Side-chain changes in an antibody Fv against a TIGR02647 family protein

The target is a TIGR02647 family protein from Gammaproteobacteria: MPYHDNVVDELNLLVKFNLRSMQEGIKVHHDAEISLVEAAERLHSKGMITQIDGGYLTDRGVETAEKAHALVAALEVKMY

The starting Fv, numbered sequentially along each chain, is: VH: QITLKESGPTLVKPTQTLTLTCTVSGFSLTDKLVHWIRQPPGKALEWLGVIYPLNRKFYNAAFMSRLTITKDNSKNQVVLTMNNMDPVDTATYYCARTDSLINAFAYWGQGTLVTVSS VL: DIQMTQSPSSLSASVGDRVTITCKASQDIEKWLAWYQQKPGKAPKLLIYDATKLHTGVPDRFSGSGYGTDFTFTISSLQPEDIATYFCQQSADYPYTFGQGTKLEIK

This is the structural model for those sequences.
Amino acid sequence: MPYHDNVVDELNLLVKFNLRSMQEGIKVHHDAEISLVEAAERLHSKGMITQIDGGYLTDRGVETAEKAHALVAALEVKMY
Amino acid sequence: QITLKESGPTLVKPTQTLTLTCTVSGFSLTDKLVHWIRQPPGKALEWLGVIYPLNRKFYNAAFMSRLTITKDNSKNQVVLTMNNMDPVDTATYYCARTDSLINAFAYWGQGTLVTVSS
Amino acid sequence: DIQMTQSPSSLSASVGDRVTITCKASQDIEKWLAWYQQKPGKAPKLLIYDATKLHTGVPDRFSGSGYGTDFTFTISSLQPEDIATYFCQQSADYPYTFGQGTKLEIK
Repeated sequence: MPYHDNVVDELNLLVKFNLRSMQEGIKVHHDAEISLVEAAERLHSKGMITQIDGGYLTDRGVETAEKAHALVAALEVKMY
Repeated sequence: QITLKESGPTLVKPTQTLTLTCTVSGFSLTDKLVHWIRQPPGKALEWLGVIYPLNRKFYNAAFMSRLTITKDNSKNQVVLTMNNMDPVDTATYYCARTDSLINAFAYWGQGTLVTVSS
Repeated sequence: DIQMTQSPSSLSASVGDRVTITCKASQDIEKWLAWYQQKPGKAPKLLIYDATKLHTGVPDRFSGSGYGTDFTFTISSLQPEDIATYFCQQSADYPYTFGQGTKLEIK
């Protein structure tokens, strides 16, 4: 499959950084769902976020998160 | 051949508004962040702010009340506007960006010296 | 804001000497520390990123070390063309902040 669960979890976390106009960053609490804790660790190792449990997006993280946001926005269909 | 180049007036009077343009080449403003940084003569660099590919902006709180960053993706231009200039704002102004895999400023414009005096 | 305290503010050394400059962050910035060289009238040039990684095209006499709050920049054998001001920069949190610089001169 072209989209592994790990990639989906990382994309979901990146979009959370980019959905809000916040300067305080994000923290993934140690007792959060293990898939989310591990997604934060992977993003940090990839240089996307500044702390192992969140922090802020790096410039590379911003570039990636905004692409993820744009994809989600393009695929969303509002059903009324 | 990634380049950034600052342009605008080199002399402004106190209370006037400064407008500087960063013209970029070799990359798209829809893909990359551009930062503004200044350096007063003989002093440390000061980060002013950043504009994101999707137009979100973050400013240094010390300048936020009088600073605006905008861009025109089709013209490859990022614009800095700073109101109410004072002689202490005399500095060389740079636009800069990071590299794709590097969280540091690998690319800088040549800078433009802006002098604020009567 | 994260303050970057750099020392010394100026330094005079001979060609061939080992030069060491330090930078201290007011809070933990992990590896998010860069070192730049700036010559008079020129834009800064990136030397080191992620505290320890040499930027492409930079001579290997330049190196960086440290993690967290205490960082060191080293020139292993000073060359005449290394006359410049050197400074650190943190990219862990906005506003990004810079050290005041170290002016390096040749005796």

All structures and effects on binding are computed estimates, and none has been tested by experiment.

The first round makes heavy L33Y in CDR-H1, and predicted affinity decreases. The leucine lies against target D59 and V62, whereas the tyrosine variant cannot be placed on the target with confidence. The ring may be too large for the space, although there are no reliable contacts to confirm this. Leucine stays.

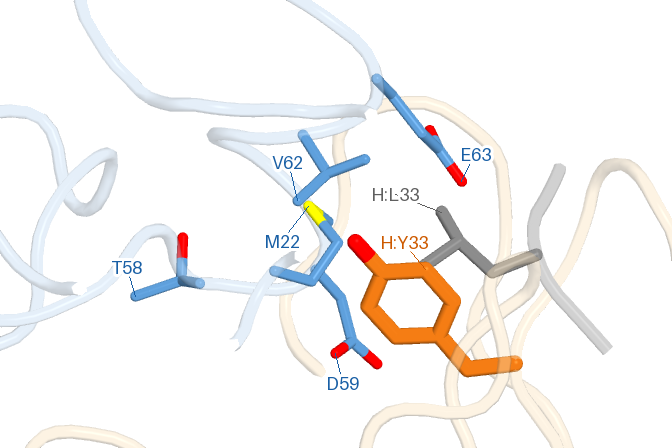
Heavy L33Y, with the old side chain in gray, the new one in orange, and target M22, T58, D59, V62 and E63 in blue. The close-ups each come from a single predicted structure, whose polar contacts are dashed; the text follows the consensus of the predictions, so the two can differ.

Light D93R, in CDR-L3, scores above the starting design and becomes the running best. The aspartate rests against target Y56; the arginine keeps that contact and adds a hydrogen bond to it, while heavy R56 gains contact with target R20. Either the new bond or the removal of a negative charge near an acidic target surface could account for the gain.

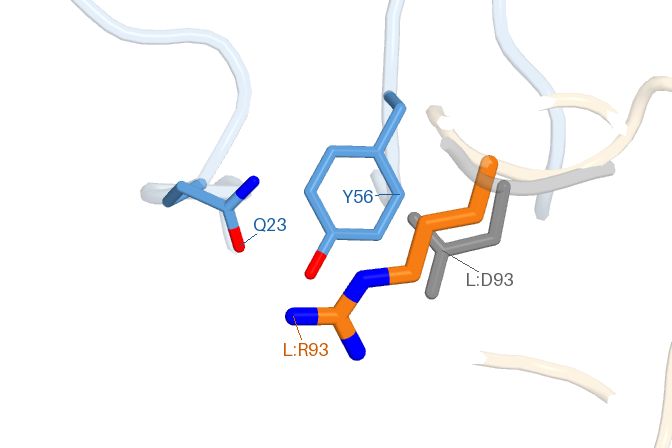
Light D93R with target Q23 and Y56.

Round three, heavy L101W in CDR-H3, leaves predicted affinity about the same. Tryptophan lies against target R60, which leucine only grazes, but the backbone hydrogen bond from heavy S100 to that arginine is lost. The two effects may cancel, and the change is not kept.

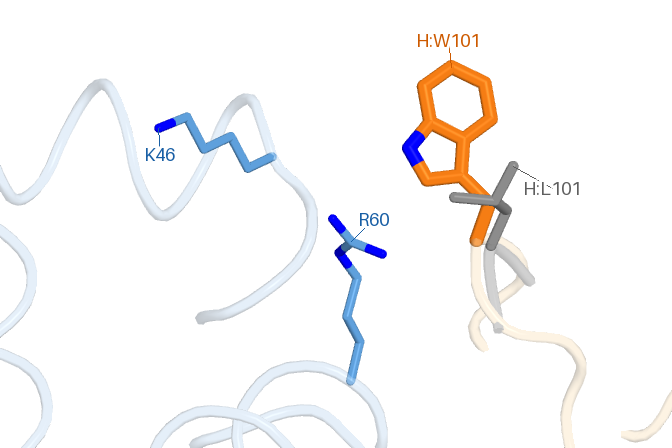
Heavy L101W with target K46 and R60.

Light R93T scores level with the running best, so arginine remains. Threonine still touches target Y56 but makes no hydrogen bond to it, and some heavy-chain contacts shift, notably away from target R20. Since a neutral residue serves as well as arginine, the gain in round two probably owes more to removing aspartate than to adding a bond or a positive charge.

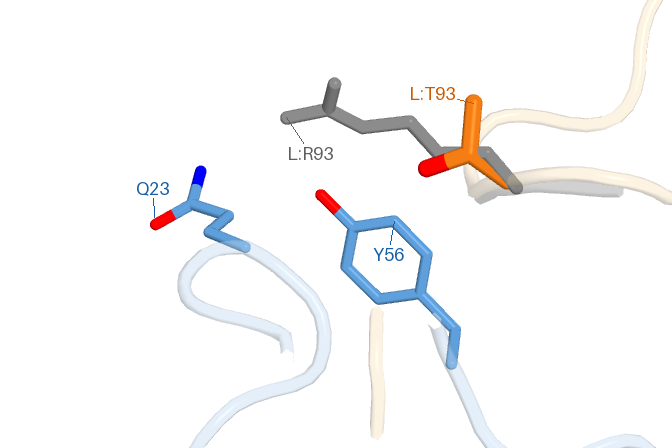
Light R93T with target Q23 and Y56.

With light E30D in CDR-L1, predicted affinity increases, and the change is carried forward. Both acids hydrogen-bond to target H44, and the shorter one gives up contact with target Q51. Aspartate has less flexibility to lose and may make the same bond at lower cost, but the contacts alone do not explain the improvement.

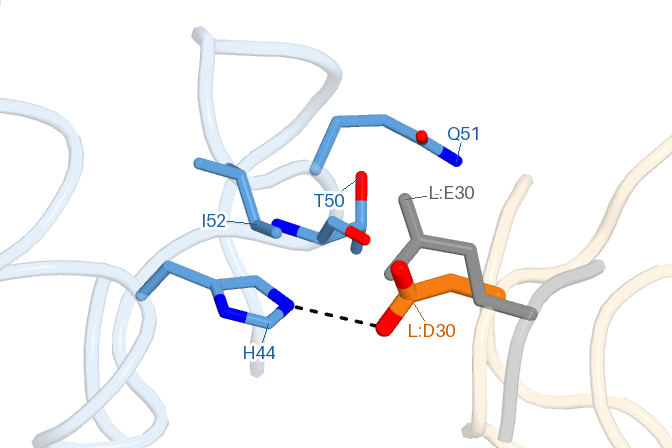
Light E30D with target H44, T50, Q51 and I52.

Round six introduces light Y94R in CDR-L3, and the predicted effect is neutral. Tyrosine packs against target M22; arginine instead forms a salt bridge with target D59 and a hydrogen bond to the backbone of target L57. Elsewhere, heavy Y52 reaches target M22 and heavy R56 pairs with target E66, while heavy F58 leaves target R20 and S21. The new polar bonds may only repay the lost packing and the cost of burying charge. Tyrosine is retained.

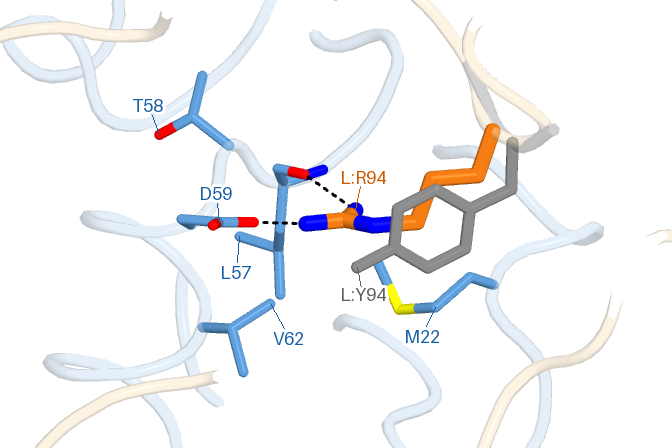
Light Y94R with target M22, L57, T58, D59 and V62.

Heavy T98F, in CDR-H3, is predicted to bind far worse and is discarded. Threonine both touches and hydrogen-bonds to target D59, whereas phenylalanine can only touch it. The surroundings also rearrange: heavy K32 loses its salt bridge with target E63, heavy L33 leaves target V62, and heavy Y52 moves from target E66 to D59 and E63. A bulky nonpolar ring probably suits this carboxylate poorly, depriving it of a hydroxyl partner and crowding its neighbors.

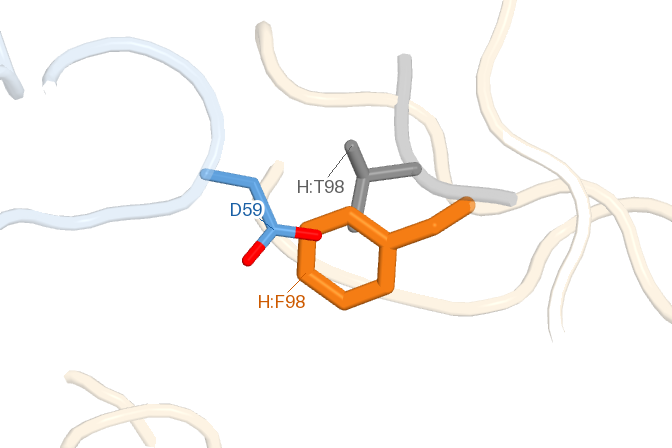
Heavy T98F with target D59.

In round eight the change is heavy L33G, and its predicted effect is positive. Leucine's packing against target D59, V62 and E63 gives way to a hydrogen bond from the glycine backbone to E63. Heavy Y52 leaves target E66, settles against D59 and E63, and hydrogen-bonds to D59, while heavy R56 and F58 lose target R20. A similar tyrosine shift accompanies heavy T98F, so that shift is no guarantee of a gain. Removing the side chain plausibly lets the loop approach the target helix, which also fits the result for heavy L33Y. Glycine joins the running best.

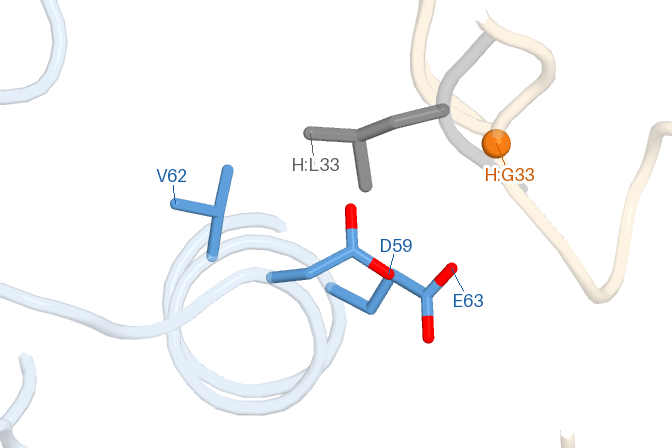
Heavy L33G with target D59, V62 and E63.

Heavy D31H, in CDR-H1, makes no appreciable difference to predicted affinity and is set aside. Aspartate and histidine alike only brush target E63 and K67, apparently too loosely for either charged residue to impose a preference.

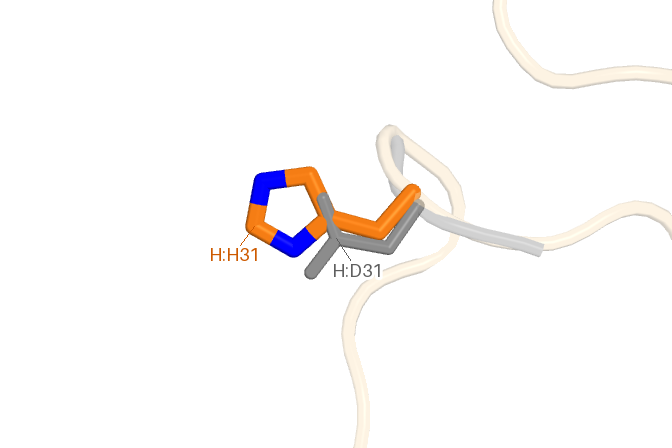
Heavy D31H, with no target residue near enough to be drawn.

At the same position, heavy D31L scores on a par with the running best. Leucine is just as marginal a neighbor of target E63 and K67. Acidic, polar and nonpolar residues thus fare alike, as expected at the rim of an interface, and aspartate stays.

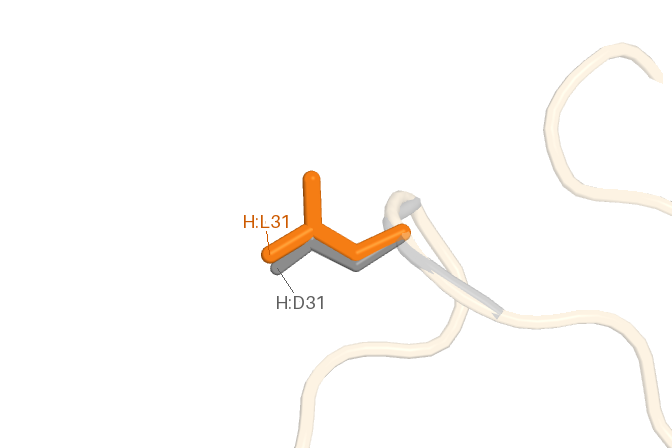
Heavy D31L, with no target residue within drawing distance.

Round eleven tests heavy L101Y, and predicted affinity is essentially unchanged. Like tryptophan, tyrosine makes fuller contact with target R60 than leucine does, this time without the loss of a neighboring bond. Extra aromatic contact with this flexible arginine therefore seems worth little in itself, and leucine is kept.

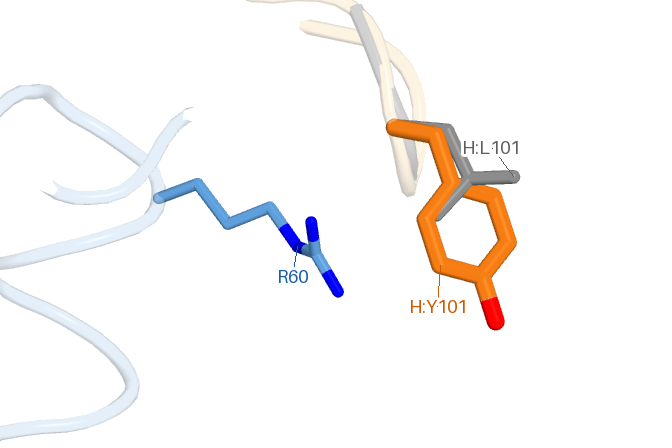
Heavy L101Y with target R60.

Predicted affinity is lower with heavy P53R in CDR-H2. Proline sits at the fringe of target E63 and E66, and arginine, without pairing with either acid, lies against target K67. Heavy L54 loses its contact with that lysine, and heavy N55 its backbone hydrogen bond to target E66. Bringing like charges together and removing proline's restraint on the loop are both plausible causes. Proline remains.

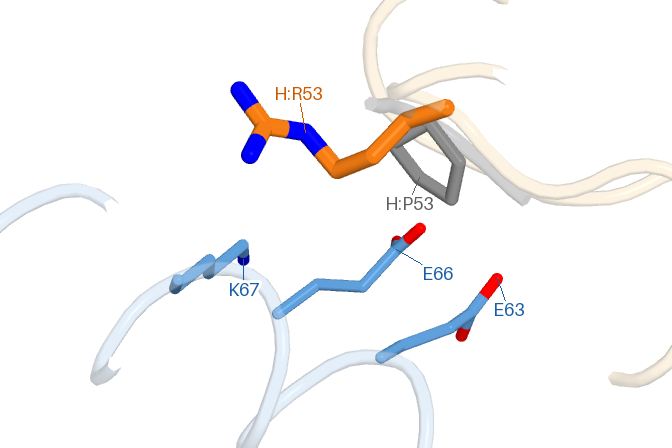
Heavy P53R with target E63, E66 and K67.

Round thirteen combines heavy R56T in CDR-H2 with light Y94R, and the pair is predicted to bind better, so both are carried forward. At heavy 56, threonine gives up arginine's hydrogen bond to the backbone of target L19 but keeps the packing on L19 and E66 and the backbone bond to E66. It adds a further hydrogen bond to target E66 and contact with V62. Light R94 again bonds to target D59 and the L57 backbone, now while preserving contact with M22. Heavy W47, P53 and F58 gain packing, although F58 leaves target V62 and heavy N103 loses bonds to the target backbone.

Light Y94R alone is neutral in round six, which hints that the threonine matters. That comparison precedes heavy L33G, however, and heavy R56T is not tested alone, so the gain belongs to the pair.

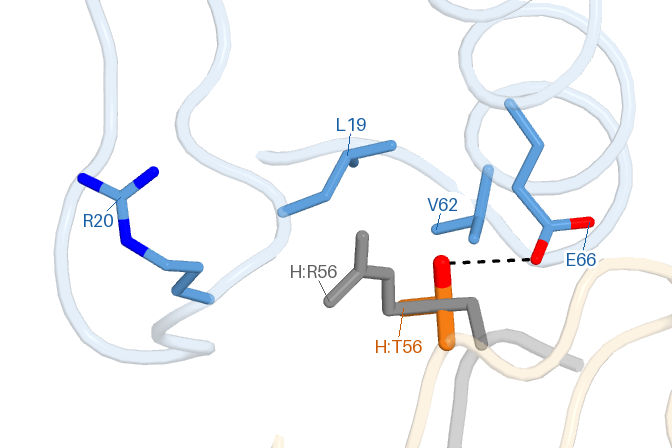
Heavy R56T with target L19, R20, V62 and E66.

Heavy G33R together with light D30T scores below the running best, and neither is kept. The arginine retains the backbone bond to target E63 and forms salt bridges with target D59 and E63, but heavy K32 loses packing on E63, and heavy N55 and T56 lose contacts with target E66. The light-chain threonine forfeits the hydrogen bond to target H44 and scarcely reaches target T50. Crowding at heavy 33, the lost histidine bond, or both may outweigh the added charge pairing.

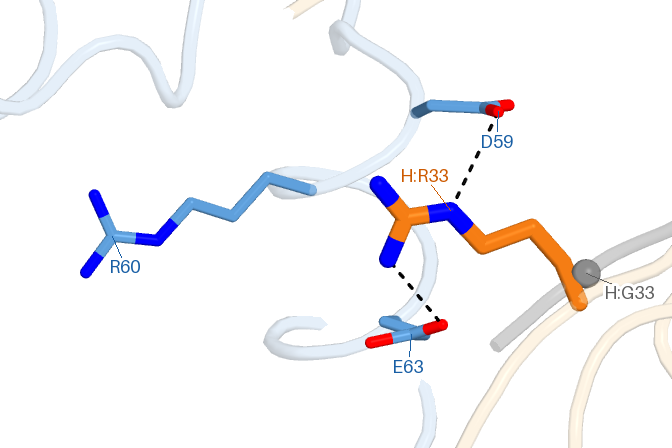
Heavy G33R with target D59, R60 and E63.

For heavy S100G in CDR-H3, the predicted effect is negligible, and serine is retained. Both residues merely skirt target R60, suggesting that the hydroxyl contributes little. Light R93 gains a hydrogen bond to the backbone of target Q23, with no evident benefit.

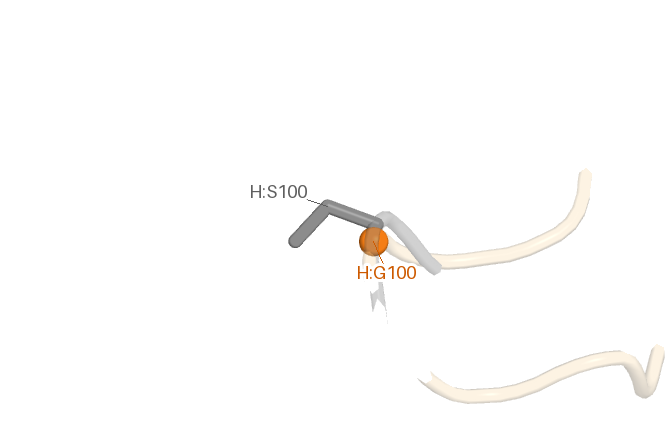
Heavy S100G, with no target residue close enough to appear.

The best design overall is that of round thirteen, which carries heavy L33G and R56T with light E30D, D93R and Y94R. Its predicted affinity is far higher than that of the starting Fv, and its interface is modeled with confidence.

Its sequence is: VH: QITLKESGPTLVKPTQTLTLTCTVSGFSLTDKGVHWIRQPPGKALEWLGVIYPLNTKFYNAAFMSRLTITKDNSKNQVVLTMNNMDPVDTATYYCARTDSLINAFAYWGQGTLVTVSS VL: DIQMTQSPSSLSASVGDRVTITCKASQDIDKWLAWYQQKPGKAPKLLIYDATKLHTGVPDRFSGSGYGTDFTFTISSLQPEDIATYFCQQSARRPYTFGQGTKLEIK

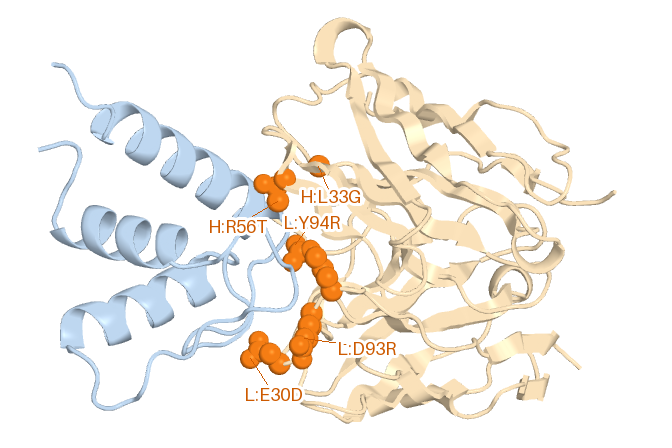
The final complex, with the target in pale blue, the binder in pale orange, and side chains that differ from the start as orange spheres.

Taken together, the predictions favor a binder that fits closely against the acidic helix bearing target D59, E63 and E66 and supplies it with polar partners. Target D59 takes hydrogen bonds from heavy H35, Y52 and T98 and light Y96, plus a salt bridge from light R94; a small hydroxyl side chain suits heavy 98. Target E63 is served by heavy K32 and the backbone of glycine at heavy 33. Target E66 meets the CDR-H2 backbone, with proline preferred at heavy 53, and threonine at heavy 56 favored in company with light R94. Around this core, heavy F58 and light W32 provide aromatic packing near target M22 and T58, respectively. A short acid at light 30 suits target H44, and arginine or threonine at light 93 suits target Y56.

Heavy 31, 100 and 101 tolerate the changes tried but gain nothing from them. The predictions disfavor bulk at heavy 33, arginine at heavy 53, aspartate at light 93 and, most strongly, phenylalanine at heavy 98. Added salt bridges do not reliably raise predicted affinity, even on this acidic surface, and are best sought where they leave the close fit of the loops intact.